Target, a ribosomal protein L7Ae/L30e/S12e/Gadd45 domain-containing protein from bacteria: MSAEDKTSPRESVRPFTPALSPAGGEGGVSPGAGKSVERLFPFVLRTRSLLVGRETLSRSKSKLHFVLITTDISENSRAQILNDFAHYPVVAHYTEADLEKFFGVKGTKVVGFTKSGLAQSIYAELKEHRINKPPASAA

Starting design, an 85-residue minibinder: SAREDFERFLRGLARIGERKAKGELSKSEAKREFVREYDRFAALPNTTRRNVRLAEELIGDFYDALNEDRMEEFREKSERMAREQ

Folding the sequences together gives this model.
């Protein structure tokens, strides 16, 4: 008898107004939504396509597809990243704790994804959380 | 055996490539099928280091092919690799 996975998606129906349940209800996350892009993060590790830390990203700009910063990064660091990487998409969606959970990196608030089809697929799912508007690049 | 497990994995990938190239799978469906095939392979015991590295390269190949609409080439590569086992 296996225990129910608390991080597992829950089957919920939301035909009603929120007034019948607390804000969002316990069924706010569906199985498909919770696993789409994050299912790809182990592949990022296996293909070694993650760059960790601002210094590494600065040295490896020619390899970058996009930058991910944590939502809990300081205001000063956020401004510096946006300036230093103005020509790259910068996404803010996850916390430092999330990055540790997904990628095993500790104390890290800035990562980059190297150019690849995998990075393109991940960015396509995360681009709604982009916080800058990089110039269009020559295709 | 490790060789047979890898061959089965490669033929599964070729089938995903074929179904996507024929329009039988959407991009989302192809991604889900690939993750399922890869996770099944990765969970098998006694996989050689060589086969793990090749499988990791195939992750990149799959997503490149998917995003550039070149899944027939991915099917051909996967099938050729399977024959070479």
């Amino acid at each position: 008898m296996s225990a129910e996975d608390k991080t597992s998606p829950r089957e919920s129906v939301r035909p009603f107004t929120p007034a019948l349940s607390p804000a969002g209800g316990e069924g706010g996350v569906s199985p498909g939504a919770g696993k789409s892009v994050e299912r790809l993060f182990p592949f990022v590790l296996r293909t070694r396509s993650l760059l960790v830390g601002r210094e590494t990203l600065s040295r490896s700009k020619s390899k970058l597809h996009f930058v991910l910063i944590t939502t809990d990064i300081s205001e000063n660091s956020r401004a510096q990243i946006l300036n230093d990487f103005a020509h790259y998409p910068v996404v803010a969606h996850y916390t430092e704790a999330d990055l540790e959970k997904f990628f095993g990196v500790k104390g890290t608030k800035v990562v980059g994804f190297t150019k690849s089809g995998l990075a393109q697929s991940i960015y396509a799912e995360l681009k709604e959380h982009r916080i800058n508007k990089p110039p269009a690049s020559a295709a | 055996s490790a060789r047979e497990d890898f061959e089965r994995f490669l033929r599964g990938l070729a089938r995903i490539g074929e179904r996507k190239a024929k329009g039988e799978l959407s991009k989302s469906e192809a991604k889900r099928e690939f993750v399922r095939e890869y996770d099944r392979f990765a969970a098998l015991p006694n996989t050689t280091r060589r086969n793990v590295r090749l499988a990791e390269e195939l992750i990149g190949d799959f997503y490149d092919a998917l995003n550039e609409d070149r899944m027939e080439e991915f099917r051909e590569k996967s099938e050729r690799m399977a024959r070479e086992q």

The site on the target is mostly helical. Leu40, Phe43 and Leu118 offer a hydrophobic surface, accompanied by Gly117, the polar Thr47 and Ser121, and the charged Arg39, Arg46, Arg48 and Glu125. The binder meets it with its second and third helices. All structures and binding outcomes here are computed predictions, not measurements.

Each variant makes one edit to the best design so far and is compared with that design.

## Variant 1: tyrosine 63 to methionine

Taken on its own, tyrosine 63 to methionine is predicted to strongly disfavor binding. From the binder's third helix, Tyr63 rests against the target's Leu40, Phe43, Gly117, Leu118 and Ser121. With methionine, the binder has no reliably modelled placement. A flexible chain is probably a poor substitute for a broad, flat ring.

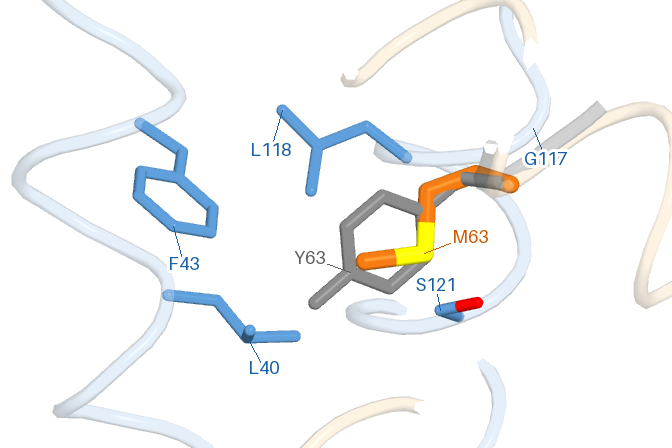
Tyrosine 63 to methionine, overlaid on the earlier pose, with the old side chain in gray, the new one in orange, and target Leu40, Phe43, Gly117, Leu118 and Ser121 in blue. Dashes in these pictures mark polar contacts in a single prediction; some don't hold up in repeat predictions, and the text doesn't count them.

## Variant 2: phenylalanine 34 to tyrosine

The phenylalanine 34 to tyrosine variant is predicted to bind far more weakly than the best design so far. Phe34, on the second helix, lies against target Phe43, and the edit leaves the binder's position uncertain. The only addition is a hydroxyl, which may lack room or a hydrogen-bond partner here.

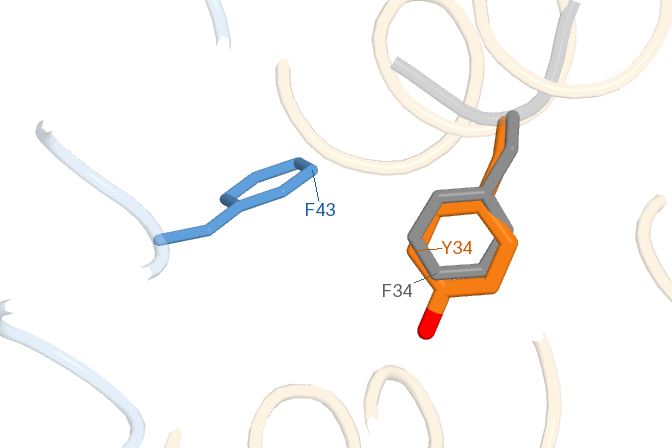
Phenylalanine 34 to tyrosine, overlaid on the earlier pose beside target Phe43.

## Variant 3: tyrosine 63 to valine

The computed verdict on tyrosine 63 to valine is sharply reduced binding. The binder's ring spans the target surface from Leu40 and Phe43 to Gly117, Leu118 and Ser121, whereas valine yields no convincing complex. Although hydrophobic, it is likely too short to cover that patch.

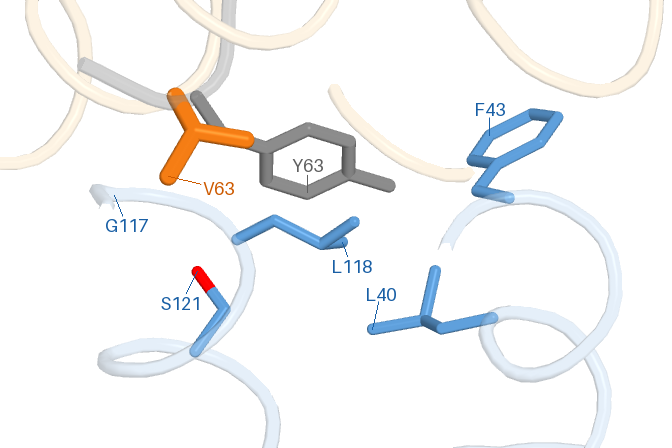
Tyrosine 63 to valine, overlaid on the earlier pose with target Leu40, Phe43, Gly117, Leu118 and Ser121.

## Variant 4: glutamate 56 to arginine

The expected effect of glutamate 56 to arginine on affinity is highly detrimental. Glu56, on the third helix, leans on target Arg46 and forms a salt bridge with target Arg48. After the charge reversal, no dependable pose emerges, plausibly because the target's arginines repel the new one.

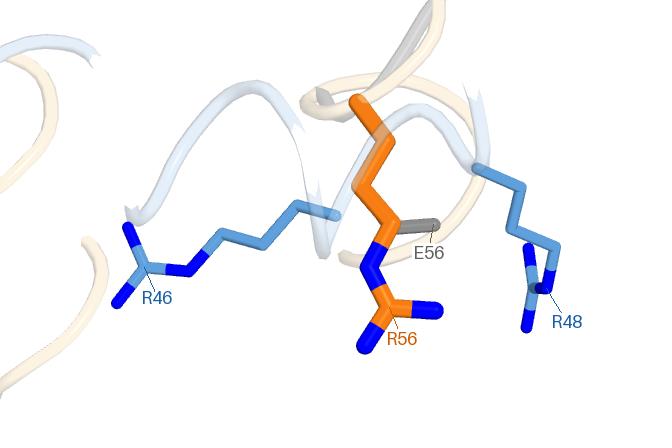
Glutamate 56 to arginine, overlaid on the earlier pose near target Arg46 and Arg48.

## Variant 5: arginine 32 to aspartate

For arginine 32 to aspartate, the model predicts improved binding. Arg32, on the second helix, has no lasting contact with the target. Aspartate forms a salt bridge with target Arg39, and the binder shifts. Replacing a like charge with an opposite one probably explains the gain, and Asp32 is carried forward.

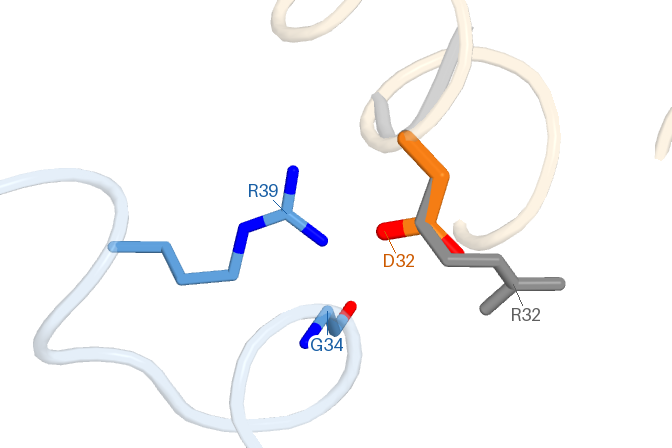
Arginine 32 to aspartate near target Gly34 and Arg39, with the old binder overlaid on the new pose.

## Variant 6: aspartate 64 to alanine

By itself, aspartate 64 to alanine weighs heavily against predicted binding. Asp64, on the third helix, hydrogen-bonds to the backbone of target Gly117. Alanine's methyl group cannot do this and finds no steady partner. The binder also moves, and its Ile59 loses contact with target Arg46, suggesting that the bond helps position the helix.

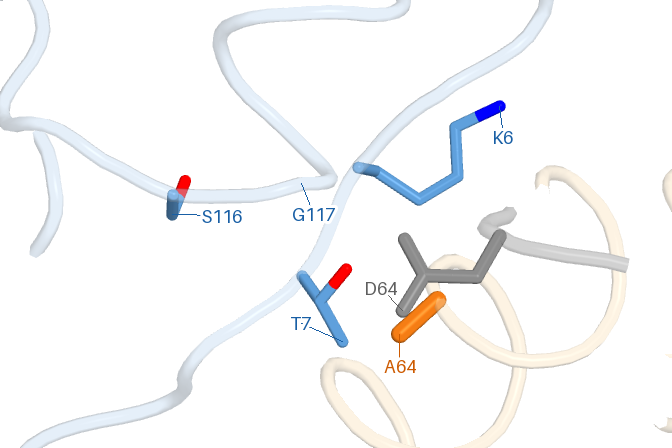
Aspartate 64 to alanine, with target Lys6, Thr7, Ser116 and Gly117.

## Variant 7: aspartate 32 to glutamate

The aspartate 32 to glutamate variant is modelled as a weaker binder than the best design so far. The charge is the same, but the pose changes and the salt bridge to target Arg39 fades to a glancing contact. The extra methylene may put the carboxylate in a less useful place.

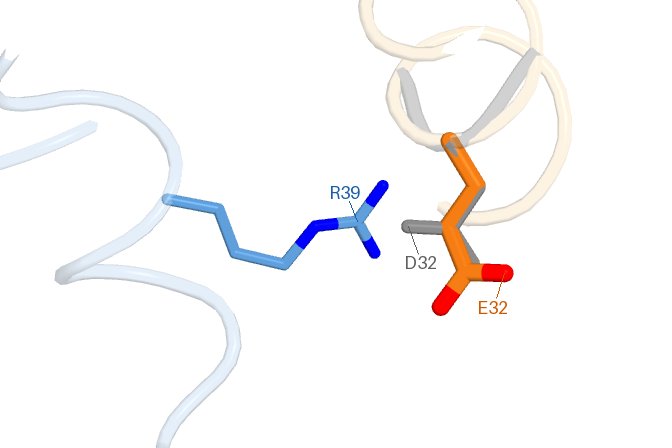
Aspartate 32 to glutamate near target Arg39, with the old binder overlaid on the new pose.

## Variant 8: alanine 42 to methionine

The verdict on alanine 42 to methionine is reduced predicted binding. Ala42, on the second helix, makes no consistent target contact, and the longer methionine only brushes target Arg46. The added bulk gains little packing, though the contacts do not explain why it does harm.

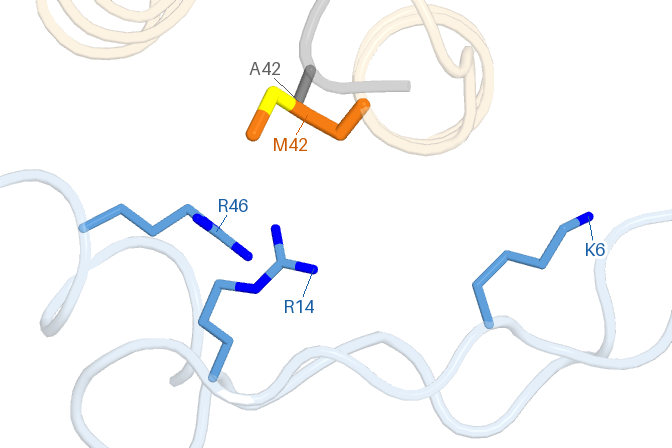
Alanine 42 to methionine, with target Lys6, Arg14 and Arg46.

## Variant 9: tyrosine 63 to isoleucine

Tyrosine 63 to isoleucine has a severely detrimental effect on computed affinity. In the best design so far, Tyr63 contacts target Phe43, Gly117, Leu118 and Ser121. With isoleucine, the binder cannot be placed with confidence. As with methionine and valine, hydrophobicity without a ring seems insufficient.

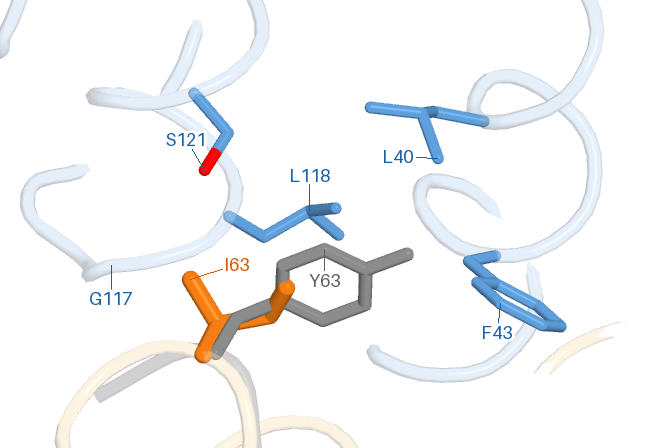
Tyrosine 63 to isoleucine, overlaid on the earlier pose with target Leu40, Phe43, Gly117, Leu118 and Ser121.

## Variant 10: aspartate 39 to alanine

For aspartate 39 to alanine, the prediction is greatly impaired binding. The binder's Asp39, on the second helix, has no stable partner on the target, yet removing its carboxylate leaves no trustworthy pose. Longer-range attraction to this arginine-rich site could matter, but direct contacts offer no explanation.

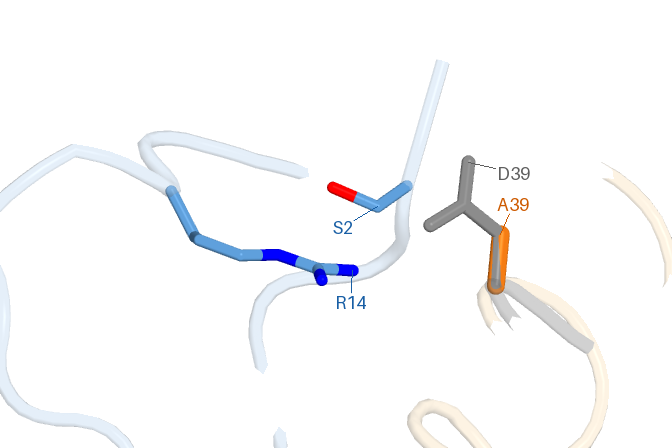
Aspartate 39 to alanine, overlaid on the earlier pose with target Ser2 and Arg14.

## Variant 11: aspartate 64 to methionine

Taken alone, aspartate 64 to methionine is expected to disfavor binding. The hydrogen bond to the backbone of target Gly117 gives way to packing against the same residue, and the binder repositions. A nonpolar contact apparently does not make up for a directional polar one.

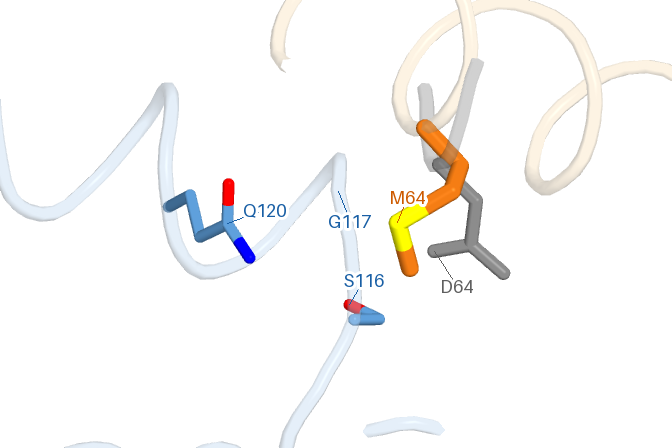
Aspartate 64 to methionine, with target Ser116, Gly117 and Gln120.

## Variant 12: lysine 31 to isoleucine

The lysine 31 to isoleucine variant is predicted to bind more strongly than the best design so far. Lys31, on the second helix, forms a salt bridge with target Glu125. Isoleucine gives that up and, in a shifted pose, grazes target Arg39, Leu40 and Ser121. Such light contacts do not fully account for the gain, though removing a positive charge near target Arg39 may help. Ile31 is kept alongside Asp32.

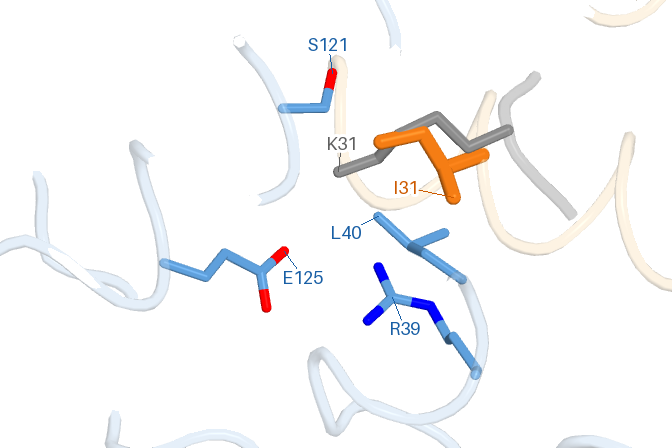
Lysine 31 to isoleucine, with target Arg39, Leu40, Ser121 and Glu125.

## Variant 13: leucine 66 to histidine

The modelled verdict on leucine 66 to histidine is much reduced binding. At this third-helix position, both side chains just skim target Ser121, so the contacts leave the drop unexplained. One possibility is that the more polar histidine disturbs the binder's own packing.

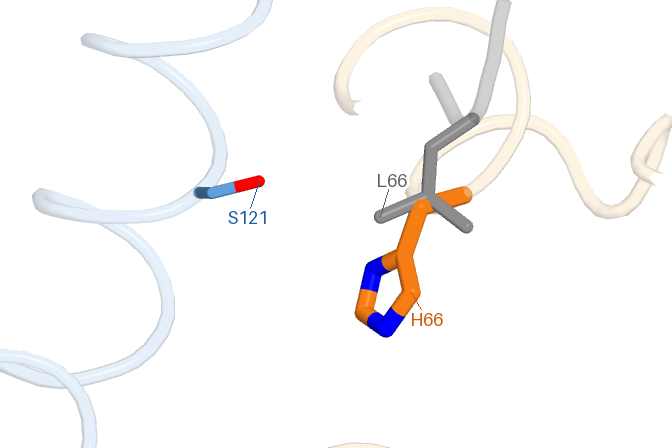
Leucine 66 to histidine, beside target Ser121.

## Variant 14: aspartate 39 to glutamate

The predicted effect of aspartate 39 to glutamate on affinity is strongly detrimental. Neither side chain holds a target contact, but the pose moves. Binder Asp32 loses its salt bridge with target Arg39, and binder Asn67 no longer packs against target Gly117. Since glutamate keeps the charge, aspartate's size or shape presumably matters here.

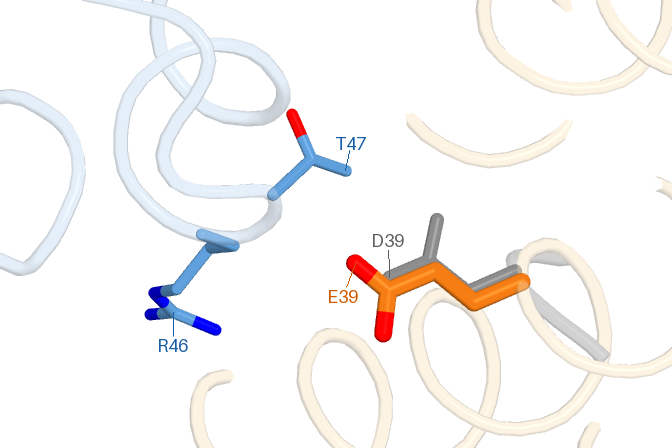
Aspartate 39 to glutamate near target Arg46 and Thr47, with the old binder overlaid on the new pose.

## Variant 15: isoleucine 59 to histidine

For isoleucine 59 to histidine, the model predicts badly impaired binding. Ile59, on the third helix, nestles against target Phe43, Arg46 and Thr47. Histidine produces no well-defined complex. Its polar ring is probably a poor match for a space that a branched hydrocarbon fills.

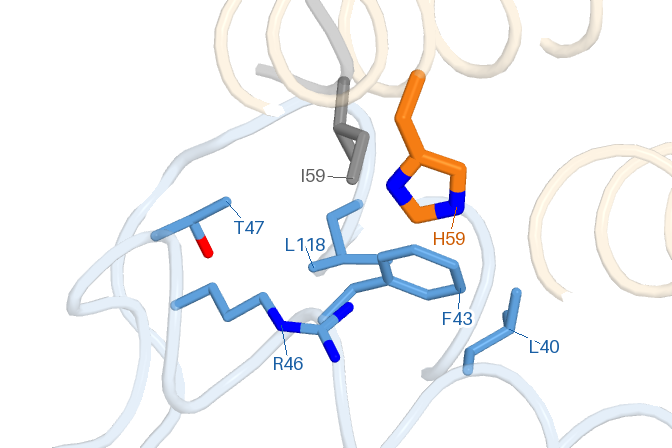
Isoleucine 59 to histidine, with target Leu40, Phe43, Arg46, Thr47 and Leu118.

## Variant 16: tyrosine 63 to phenylalanine

On its own, tyrosine 63 to phenylalanine is predicted to strongly favor binding. Phenylalanine keeps the same target partners: Leu40, Phe43, Gly117, Leu118 and Ser121. The contacts therefore do not reveal the cause, but the ring likely preserves the fit while avoiding the cost of burying a hydroxyl against a largely nonpolar patch. Phe63 is carried forward with Ile31 and Asp32.

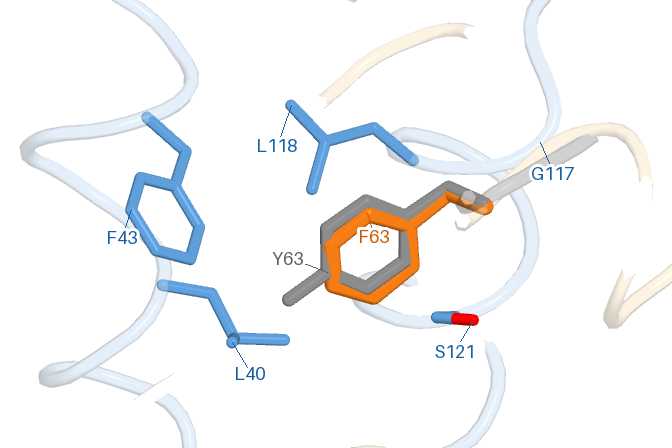
Tyrosine 63 to phenylalanine, with target Leu40, Phe43, Gly117, Leu118 and Ser121.

## Variant 17: aspartate 64 to leucine

The verdict on aspartate 64 to leucine is a large fall in predicted binding. Leucine sits against target Gly117 without the backbone hydrogen bond, and binder Asn67 loses its packing on that glycine. Together with alanine and methionine, this points to a need for a hydrogen-bonding side chain here.

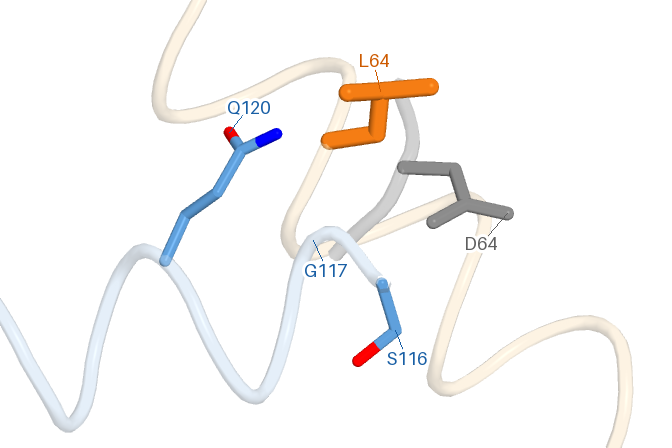
Aspartate 64 to leucine, with target Ser116, Gly117 and Gln120.

## Variant 18: phenylalanine 34 to isoleucine

Phenylalanine 34 to isoleucine is expected to be detrimental to affinity. The contact with target Phe43 disappears and the binder shifts. Its Tyr38 parts from target Arg46, and its Ile59 from target Arg46 and Thr47. The phenyl ring's reach may help keep both helices seated.

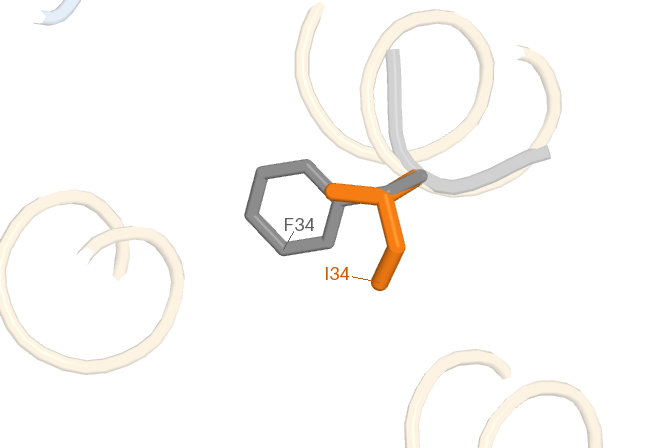
Phenylalanine 34 to isoleucine, with the old binder overlaid on the new pose and no target residue near enough to draw.

## The best design overall

The best design is variant 16, which combines lysine 31 to isoleucine, arginine 32 to aspartate and tyrosine 63 to phenylalanine. It is predicted to bind far better than the starting design, and its interface is modelled with confidence.

Final sequence: SAREDFERFLRGLARIGERKAKGELSKSEAIDEFVREYDRFAALPNTTRRNVRLAEELIGDFFDALNEDRMEEFREKSERMAREQ

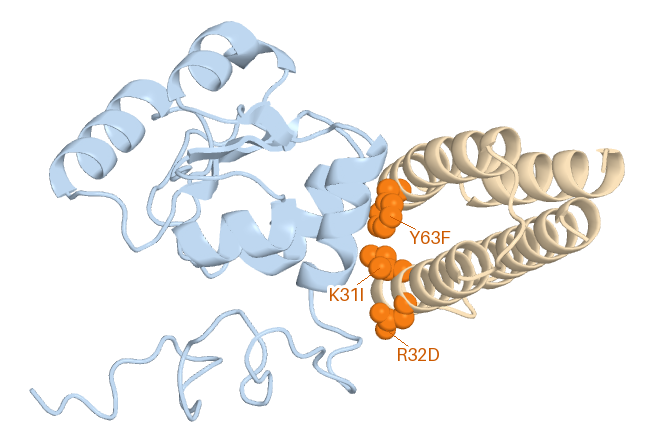
The whole final complex, with the target in pale blue, the binder in pale orange, and the side chains that differ from the start as orange spheres.

## What this target wants from a binder

The predictions favor a hydrophobic center around target Phe43, supplied by the binder's Phe34, Val35, Tyr38, Ile59 and Phe63. Phenylalanine is the best residue tried at both 34 and 63, ahead of tyrosine and the side chains without rings. Position 59 prefers isoleucine to the more polar histidine. Val35 and Tyr38 are not varied, so their preferences remain open.

Around that center, the predictions favor specific polar partners. Binder Asp64 and Asn67 hydrogen-bond to the backbone of target Gly117, Asn67 also bonds to target Ser121, and binder Glu56 lies against target Arg46. On the binder's second helix, isoleucine is preferred at 31 and aspartate at 32 and 39, although none of these holds a steady contact in the final model, where the earlier Asp32 salt bridge is not seen.

The edits to avoid, by these predictions, are removing the ring at binder position 34 or 63, putting a nonpolar residue at 64, and facing the target's arginines with another arginine at 32 or 56. Histidine at 59 or 66, methionine at 42 and alanine at 39 are also disfavored. Even lengthening aspartate to glutamate at 32 or 39 lowers predicted binding, which suggests that matching the charge is not enough unless the shape fits too.